Changing a minibinder against a LUD domain-containing protein

The target is a LUD domain-containing protein from Bacillota.

Target sequence: MDINTKAIIGKRIDKTMKNLEKNNMQVHYVETKAQIPEKVCELLKDGDTVGVGGAMTLFESGVIDLLRSGRYKFLDRYEEGLTGEQINRIFIDSFSADAYISSANAITENGELYNVDGNSNRVAAICFGPKSVIIIAGYNKLVKDLNEAIIRVKTIAAPANATRLSCQTYCKEKGECMSFNSHPGEMESGCSGPARICCNYVVSAYQRHKDRIKVILVGEELGY

Starting binder sequence: GYQERVFQAMRASVNFANWVSWFIVNNPHGPEDQKILEVAKELRDAIYDRDLDRILEALEELERRLEKLDDDSEDFERVKEELEEALEKMRAL

Modelled complex:
Amino acid sequence: MDINTKAIIGKRIDKTMKNLEKNNMQVHYVETKAQIPEKVCELLKDGDTVGVGGAMTLFESGVIDLLRSGRYKFLDRYEEGLTGEQINRIFIDSFSADAYISSANAITENGELYNVDGNSNRVAAICFGPKSVIIIAGYNKLVKDLNEAIIRVKTIAAPANATRLSCQTYCKEKGECMSFNSHPGEMESGCSGPARICCNYVVSAYQRHKDRIKVILVGEELGY
Amino acid sequence: GYQERVFQAMRASVNFANWVSWFIVNNPHGPEDQKILEVAKELRDAIYDRDLDRILEALEELERRLEKLDDDSEDFERVKEELEEALEKMRAL
Repeated sequence: MDINTKAIIGKRIDKTMKNLEKNNMQVHYVETKAQIPEKVCELLKDGDTVGVGGAMTLFESGVIDLLRSGRYKFLDRYEEGLTGEQINRIFIDSFSADAYISSANAITENGELYNVDGNSNRVAAICFGPKSVIIIAGYNKLVKDLNEAIIRVKTIAAPANATRLSCQTYCKEKGECMSFNSHPGEMESGCSGPARICCNYVVSAYQRHKDRIKVILVGEELGY
Repeated sequence: GYQERVFQAMRASVNFANWVSWFIVNNPHGPEDQKILEVAKELRDAIYDRDLDRILEALEELERRLEKLDDDSEDFERVKEELEEALEKMRAL
């Protein structure tokens, strides 16, 4: 990365870290994705029951491989051969996990997490249940404020996720939410129907449980 | 105002396009399937371009092609309801 661009990204990361801490989240920074598994190990205990929310970040960072290493009781929703019913059981059991690991669709410089889900097991577990939540996010997830977070989801995160899930949606076909140009700041003004994946919208702001949410910001791009 | 009515008509058209595409993928009927999906793609292109005449033409083409399907399921009835909503809003512009 160009050193001048890195300096500016670093200033945005520093601002975001301070504001996340003001919201009672524990914050960590690592320069590269290779450093993520070691940082995660520091935040877990051997034998912890660990659930995960769906995020490409967890594959790109090596966290899935770490969780499969045998040190933890991994509730592995990605195991081959699982039925839909078995996967749903894993989602339910994850609410009792010692730790839940995922990413965020956006993180605002005001120290807020923004997440939008279809099935919504991920946003629900971030909100309640697991004793500890670890959020891993590349700097590509940083946005100025909630308005920009909504735009990021409508133009990047939701269309990319619709593509990964093979949803028969306008946003998969066109690369953006249909409401983006007309209603860029309206959170829920999207499509309807069985293929819609933007069903629950959660802003995690000030946290009453200090350090329950732990954020690892990464100096590289991760996920979408 | 007019711009909000345009948005709501386009939203109804997107909802229909998504419904019919989902329906065809999950309920194959034969040779018409590909043609229906191609017109649904044209419908999304017309919406992206904000071309109201092309949107209406695509909706009417999908109406004609859906009439050829032999289906009495609740999902197909819902697809037809979504089409009717889109046509009504587009024609009111």

Every structure and outcome here is a computer model's reading of the interface, and none is a laboratory measurement.

Variant 1. What does Y48L do on the binder's second helix, where Tyr48 rests against target Lys174? Prediction: Binding is much weaker than for the starting design, which remains the incumbent, the best design so far. The model cannot place the variant reliably, which suggests that leucine is a poor substitute for the broad aromatic ring.

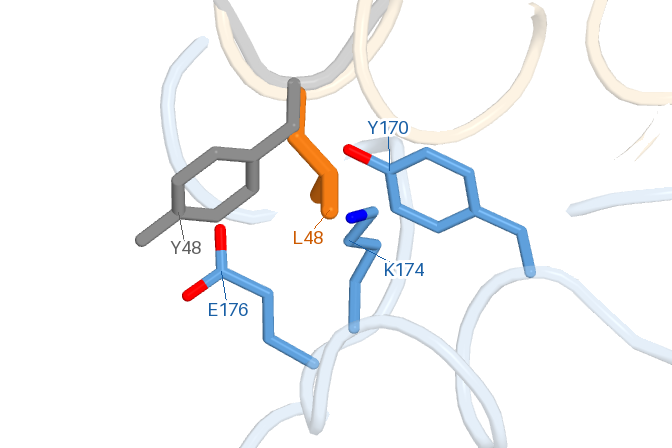
Y48L overlaid on the earlier pose, with the old side chain gray, the new one orange, and target Tyr170, Lys174 and Glu176 blue. Throughout, dashed lines are the polar contacts of just the one model drawn; only those that persist from model to model count as bonds in the text.

Variant 2. On the binder's first helix, Val14 meets target Tyr170 and Met178, while Trp19 covers target Gly193 and Pro194. What follows from V14T with W19R? Prediction: The loss is large, and the binding arrangement becomes uncertain. Both changes bring polar groups into hydrophobic contacts, so either could be responsible.

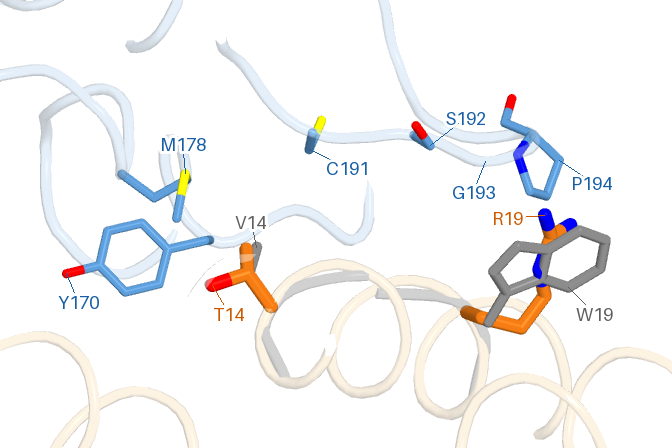
V14T and W19R overlaid on the earlier pose, near target Tyr170, Met178, Gly193 and Pro194.

Variant 3. How does S21R fare, given that the binder's first-helix Ser21 touches target Gln168? Prediction: It scores far below the incumbent. No dependable placement emerges, perhaps because arginine needs more room than this spot offers.

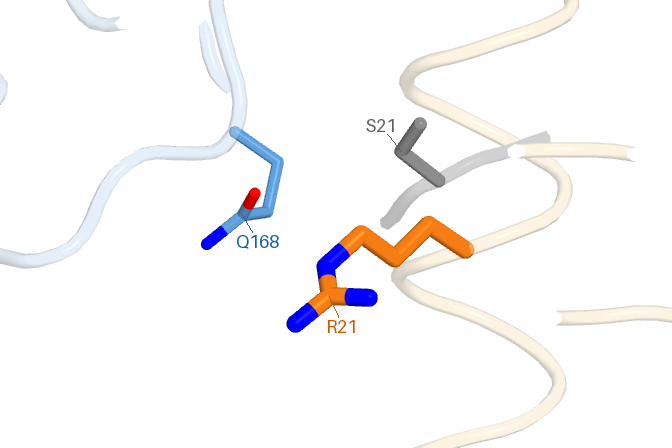
S21R beside target Gln168.

Variant 4. The binder's first-helix Phe7 lies against target Met178, Ser179, Ser182 and His183, and its loop residue Arg50 grazes that same Ser182. What about F7I with R50S? Prediction: The variant is expected to be a weaker binder. Ile7 keeps only Ser182 and His183, and Ser50 has no lasting partner. Losing the ring's reach is a plausible cause, though the changes are not separated.

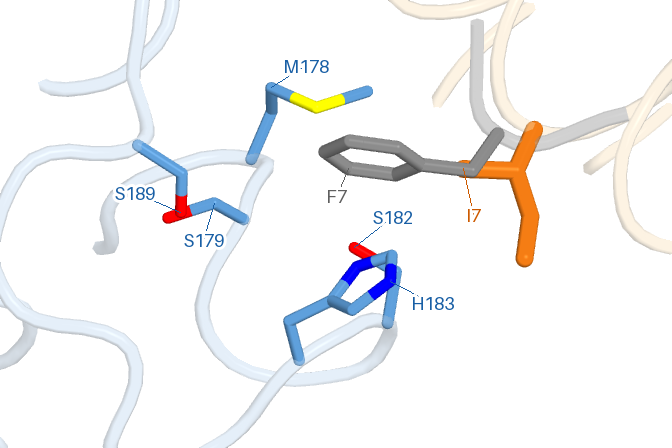
F7I with target Met178, Ser179, Ser182 and His183.

Variant 5. The binder's first-helix Arg11 leans on target Met178 and hydrogen-bonds to target Ser192 and the Gly190 backbone, close to the target's like-charged Arg196. What happens when R11I accompanies S21N, at the contact with target Gln168? Prediction: Binding is much weaker, with no clear docking position. Isoleucine cannot supply arginine's hydrogen bonds, but Asn21 may also contribute.

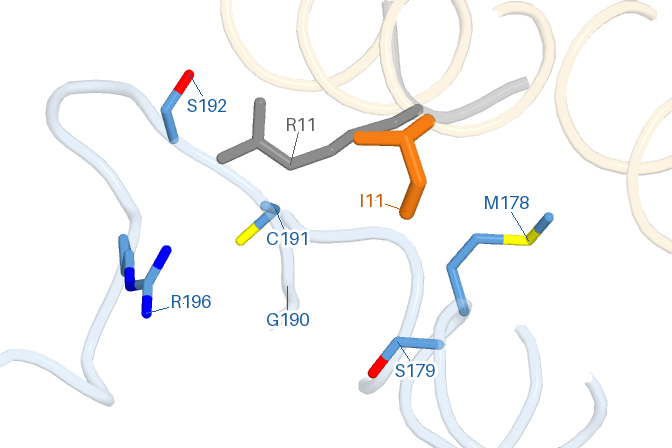
R11I with target Met178, Gly190, Ser192 and Arg196.

Variant 6. What does R11L alone do to that same hydrogen-bonding position? Prediction: It brings a large loss. Leu11 still touches target Met178, but its hydrogen bonds are gone. Binder Asn18 also lets go of target Thr169 and Tyr170, and binder Val25 leaves target Gln168. Arginine apparently holds the helix in position, a benefit that outweighs the nearby positive charge.

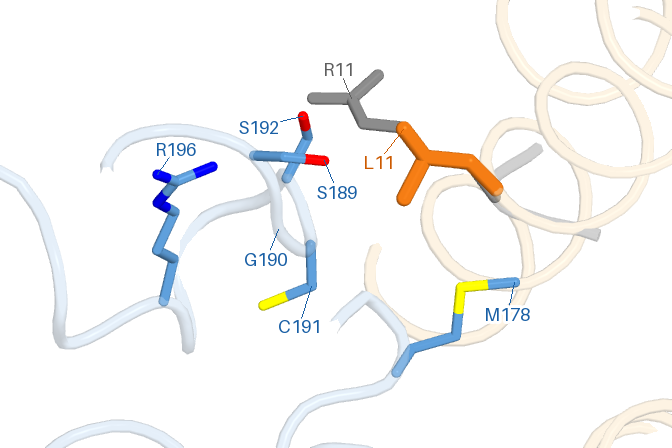
R11L with target Met178, Gly190, Ser192 and Arg196.

Variant 7. Binder Asn15, on the first helix, touches target Ser192 and hydrogen-bonds to its backbone, while binder Arg50 brushes target Ser182. How do N15V and R50D fare together? Prediction: The pair scores far below the incumbent, and its placement is unreliable. Valine's side chain cannot form that hydrogen bond, a likely cost, although the charge reversal at position 50 could matter too.

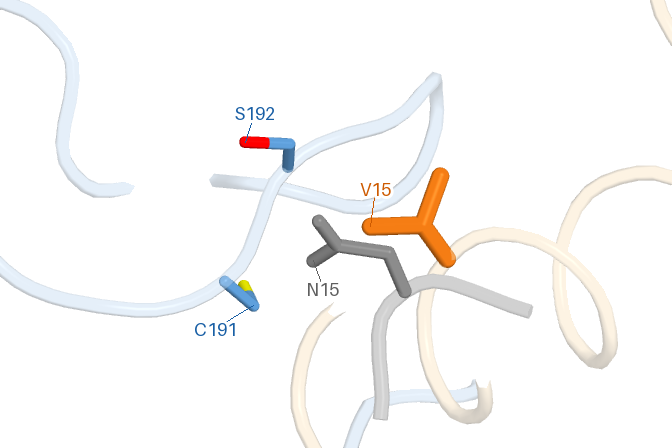
N15V beside target Cys191 and Ser192.

Variant 8. Binder Phe7 meets target Met178, Ser179, Ser182 and His183. Further along the helix, Asn18 touches target Thr169 and hydrogen-bonds to the target's Tyr170 backbone. What comes of F7Y with N18D? Prediction: Binding is stronger, and this variant becomes the incumbent. Tyr7 retains Met178, Ser179 and His183, while Asp18 keeps asparagine's contacts. Both changes roughly preserve shape, and aspartate may accept a backbone hydrogen bond more strongly, but the contacts do not show which change helps.

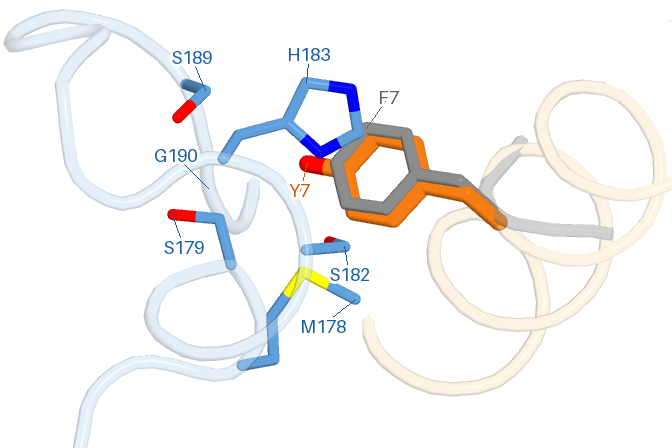
F7Y with target Met178, Ser179, Ser182 and His183.

Variant 9. What is the effect of W19M, replacing the binder's ring over target Gly193 and Pro194? Prediction: The variant is expected to be a much weaker binder. Met19 only skims Pro194. Binder Asp18 gains a contact with target Gln168, but binder Glu4 loses its hydrogen bond to target His183, and binder Tyr7 leaves target Met178. A thin, flexible side chain may let the helix shift.

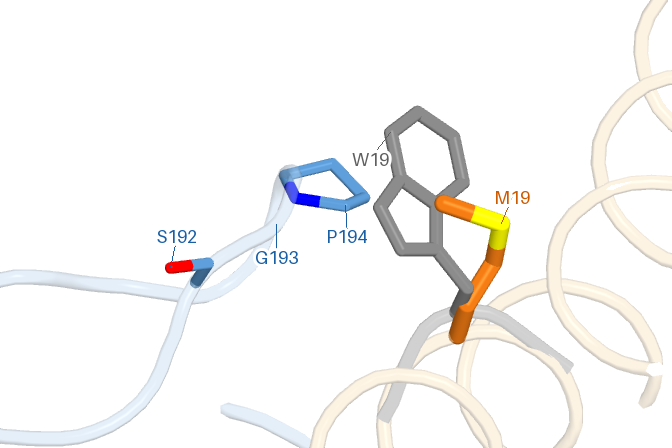
W19M near target Ser192, Gly193 and Pro194.

Variant 10. And W19L, at the same contact with target Gly193 and Pro194? Prediction: It scores far below the incumbent. Leu19 reaches Pro194 alone, and binder Arg11 loses its hydrogen bond to target Ser192. Binder Asn15 now touches target Cys191, and binder Arg44 forms a salt bridge with target Glu173, but these do not compensate. Tryptophan's broad face seems to matter beyond simple hydrophobicity.

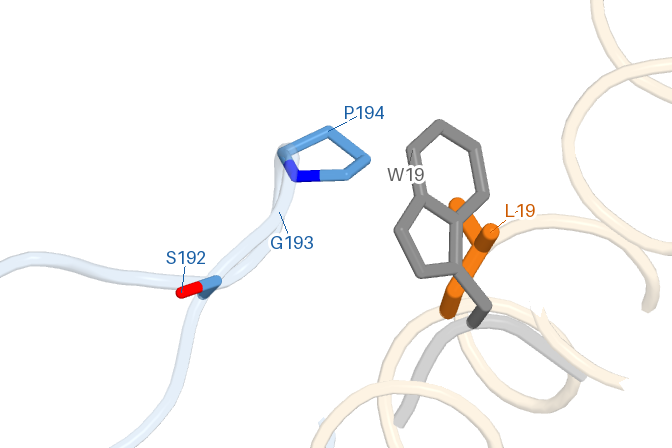
W19L near target Ser192, Gly193 and Pro194.

Variant 11. Binder Tyr7 sits on target Met178, Ser179 and His183, and binder Asp18 engages target Thr169 and the Tyr170 backbone. What do Y7W and D18K do? Prediction: Together they cause a large loss and leave the complex poorly defined. Tryptophan may be too bulky, or lysine may fail because it cannot accept a hydrogen bond as asparagine and aspartate can.

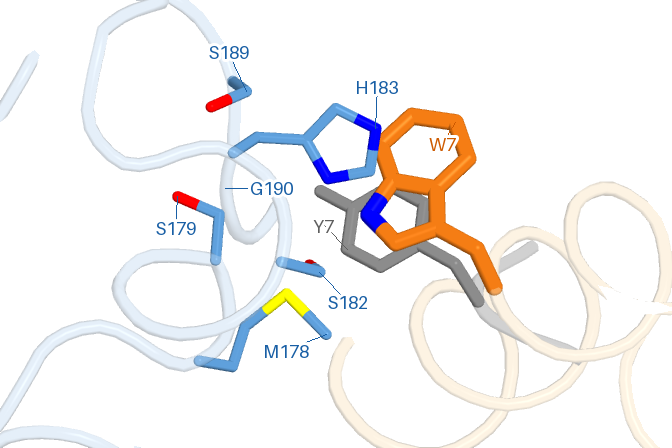
Y7W overlaid on the earlier pose, near target Met178, Ser179, Ser182 and His183.

Variant 12. How does R44Y fare on the binder's second helix, where Arg44 lies against target Tyr170 and Glu173? Prediction: It is a gain, and R44Y joins F7Y and N18D in the incumbent. Tyr44 keeps both partners and adds target Thr169, while binder Trp22 picks up target Gln168. Binder Lys41 loses its salt bridge to Glu173, but binder Asp45 no longer sits close to that like charge. Broader packing and reduced repulsion may explain the gain.

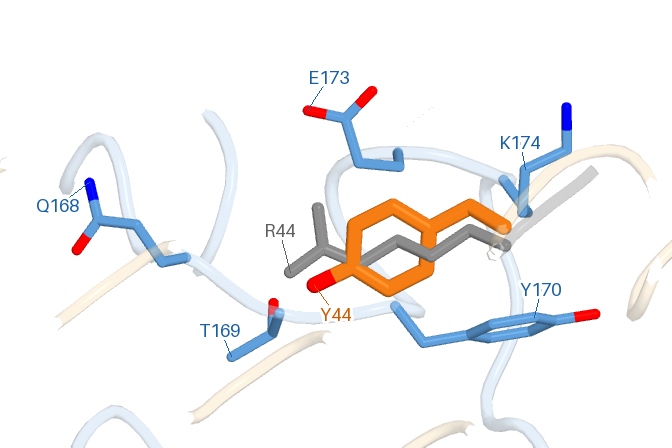
R44Y with target Thr169, Tyr170 and Glu173.

Variant 13. The binder's second-helix Lys41 now only grazes target Glu173, while its Tyr44 contacts target Thr169, Tyr170 and Glu173. What about K41A with Y44F? Prediction: Binding is much weaker. Ala41 has no persistent contact, and Phe44 misses Thr169. The tyrosine hydroxyl may matter, as may lysine's charge near Glu173, and this pair cannot distinguish them.

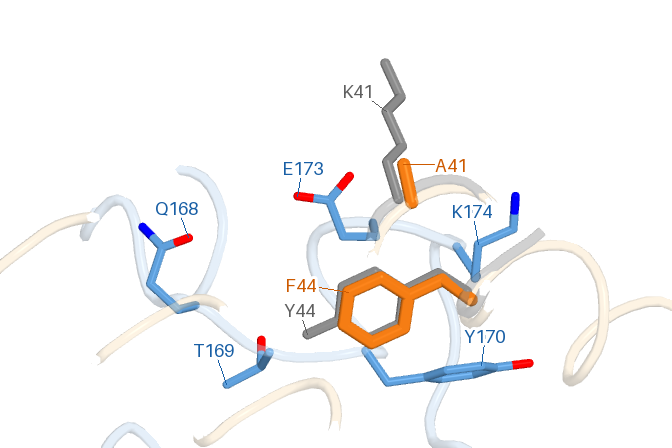
K41A and Y44F with target Thr169, Tyr170 and Glu173.

Variant 14. On the binder's first helix, Val14 nestles against target Tyr170 and Met178, and Trp22 spans target Gln168 and Pro194. What results from V14M with W22V? Prediction: The variant scores far below the incumbent and has no trustworthy placement. Methionine might crowd its site, while valine probably cannot span tryptophan's partners.

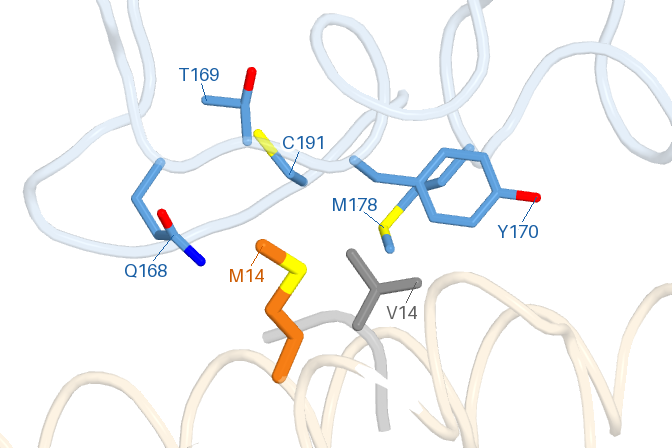
V14M near target Tyr170, Met178 and Cys191.

Variant 15. What does D70E do in a binder loop, where Asp70 makes no sustained contact with the target? Prediction: Binding is essentially unchanged, and the incumbent stays. Glu70 also lacks a steady partner, consistent with a conservative change outside the interface.

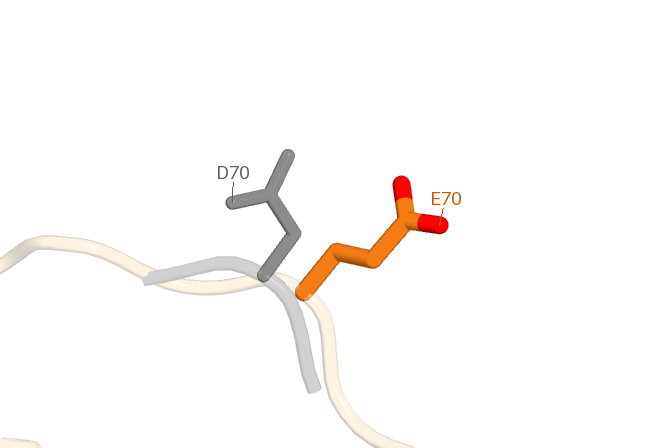
D70E, with no target residue close enough to draw.

Variant 16. How does V14D fare at the binder's contact with target Tyr170 and Met178? Prediction: The loss is large, and the model settles on no convincing arrangement. Burying a charge against these largely hydrophobic side chains is probably costly.

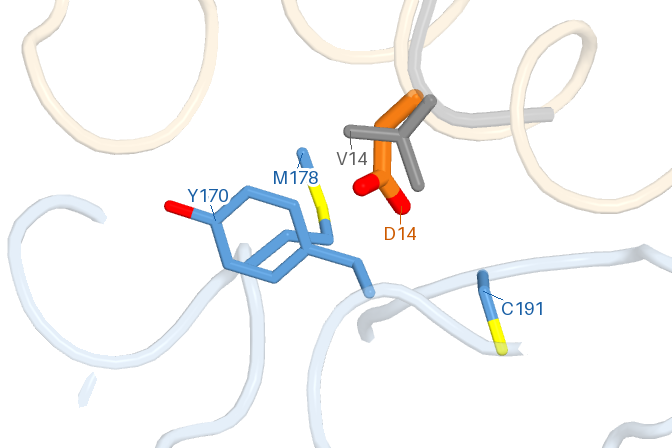
V14D overlaid on the earlier pose, near target Tyr170, Met178 and Cys191.

The best design overall is variant 12, carrying F7Y, N18D and R44Y. It is expected to be a much stronger binder than the starting design, and its interface is modelled with confidence.

Final binder sequence: GYQERVYQAMRASVNFADWVSWFIVNNPHGPEDQKILEVAKELYDAIYDRDLDRILEALEELERRLEKLDDDSEDFERVKEELEEALEKMRAL

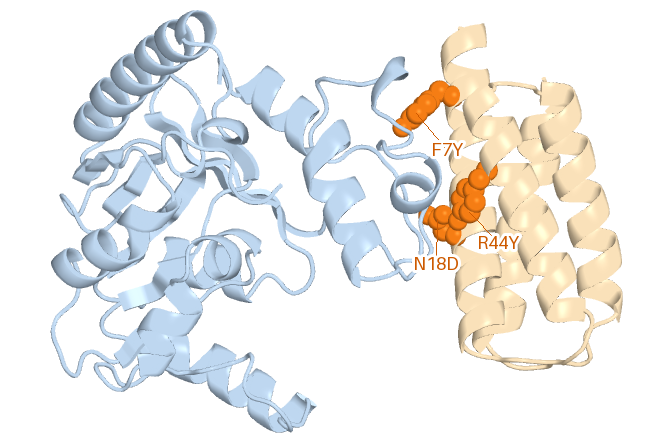
The final complex, with the target pale blue, the binder pale orange, and the F7Y, N18D and R44Y side chains as orange spheres.

What does this target want from a binder? Along the binder's first helix, the predictions favor a single aromatic ring at position 7 against target Met178 and His183, a compact valine at 14 against target Tyr170 and Met178, and tryptophans at 19 and 22 over target Pro194. They also favor hydrogen bonds to the target's backbone: Arg11 to Gly190, Asn15 to Ser192, and Asp18 to Tyr170. On the second helix, they favor tyrosine at 44 across target Thr169, Tyr170 and Glu173, and at 48 against target Lys174.

Single changes give the clearest support for Tyr44, and warn against leucine at 11 or 48, methionine or leucine at 19, aspartate at 14 and arginine at 21. The preferences at binder positions 7, 15, 18 and 22 rest on paired changes and are less certain.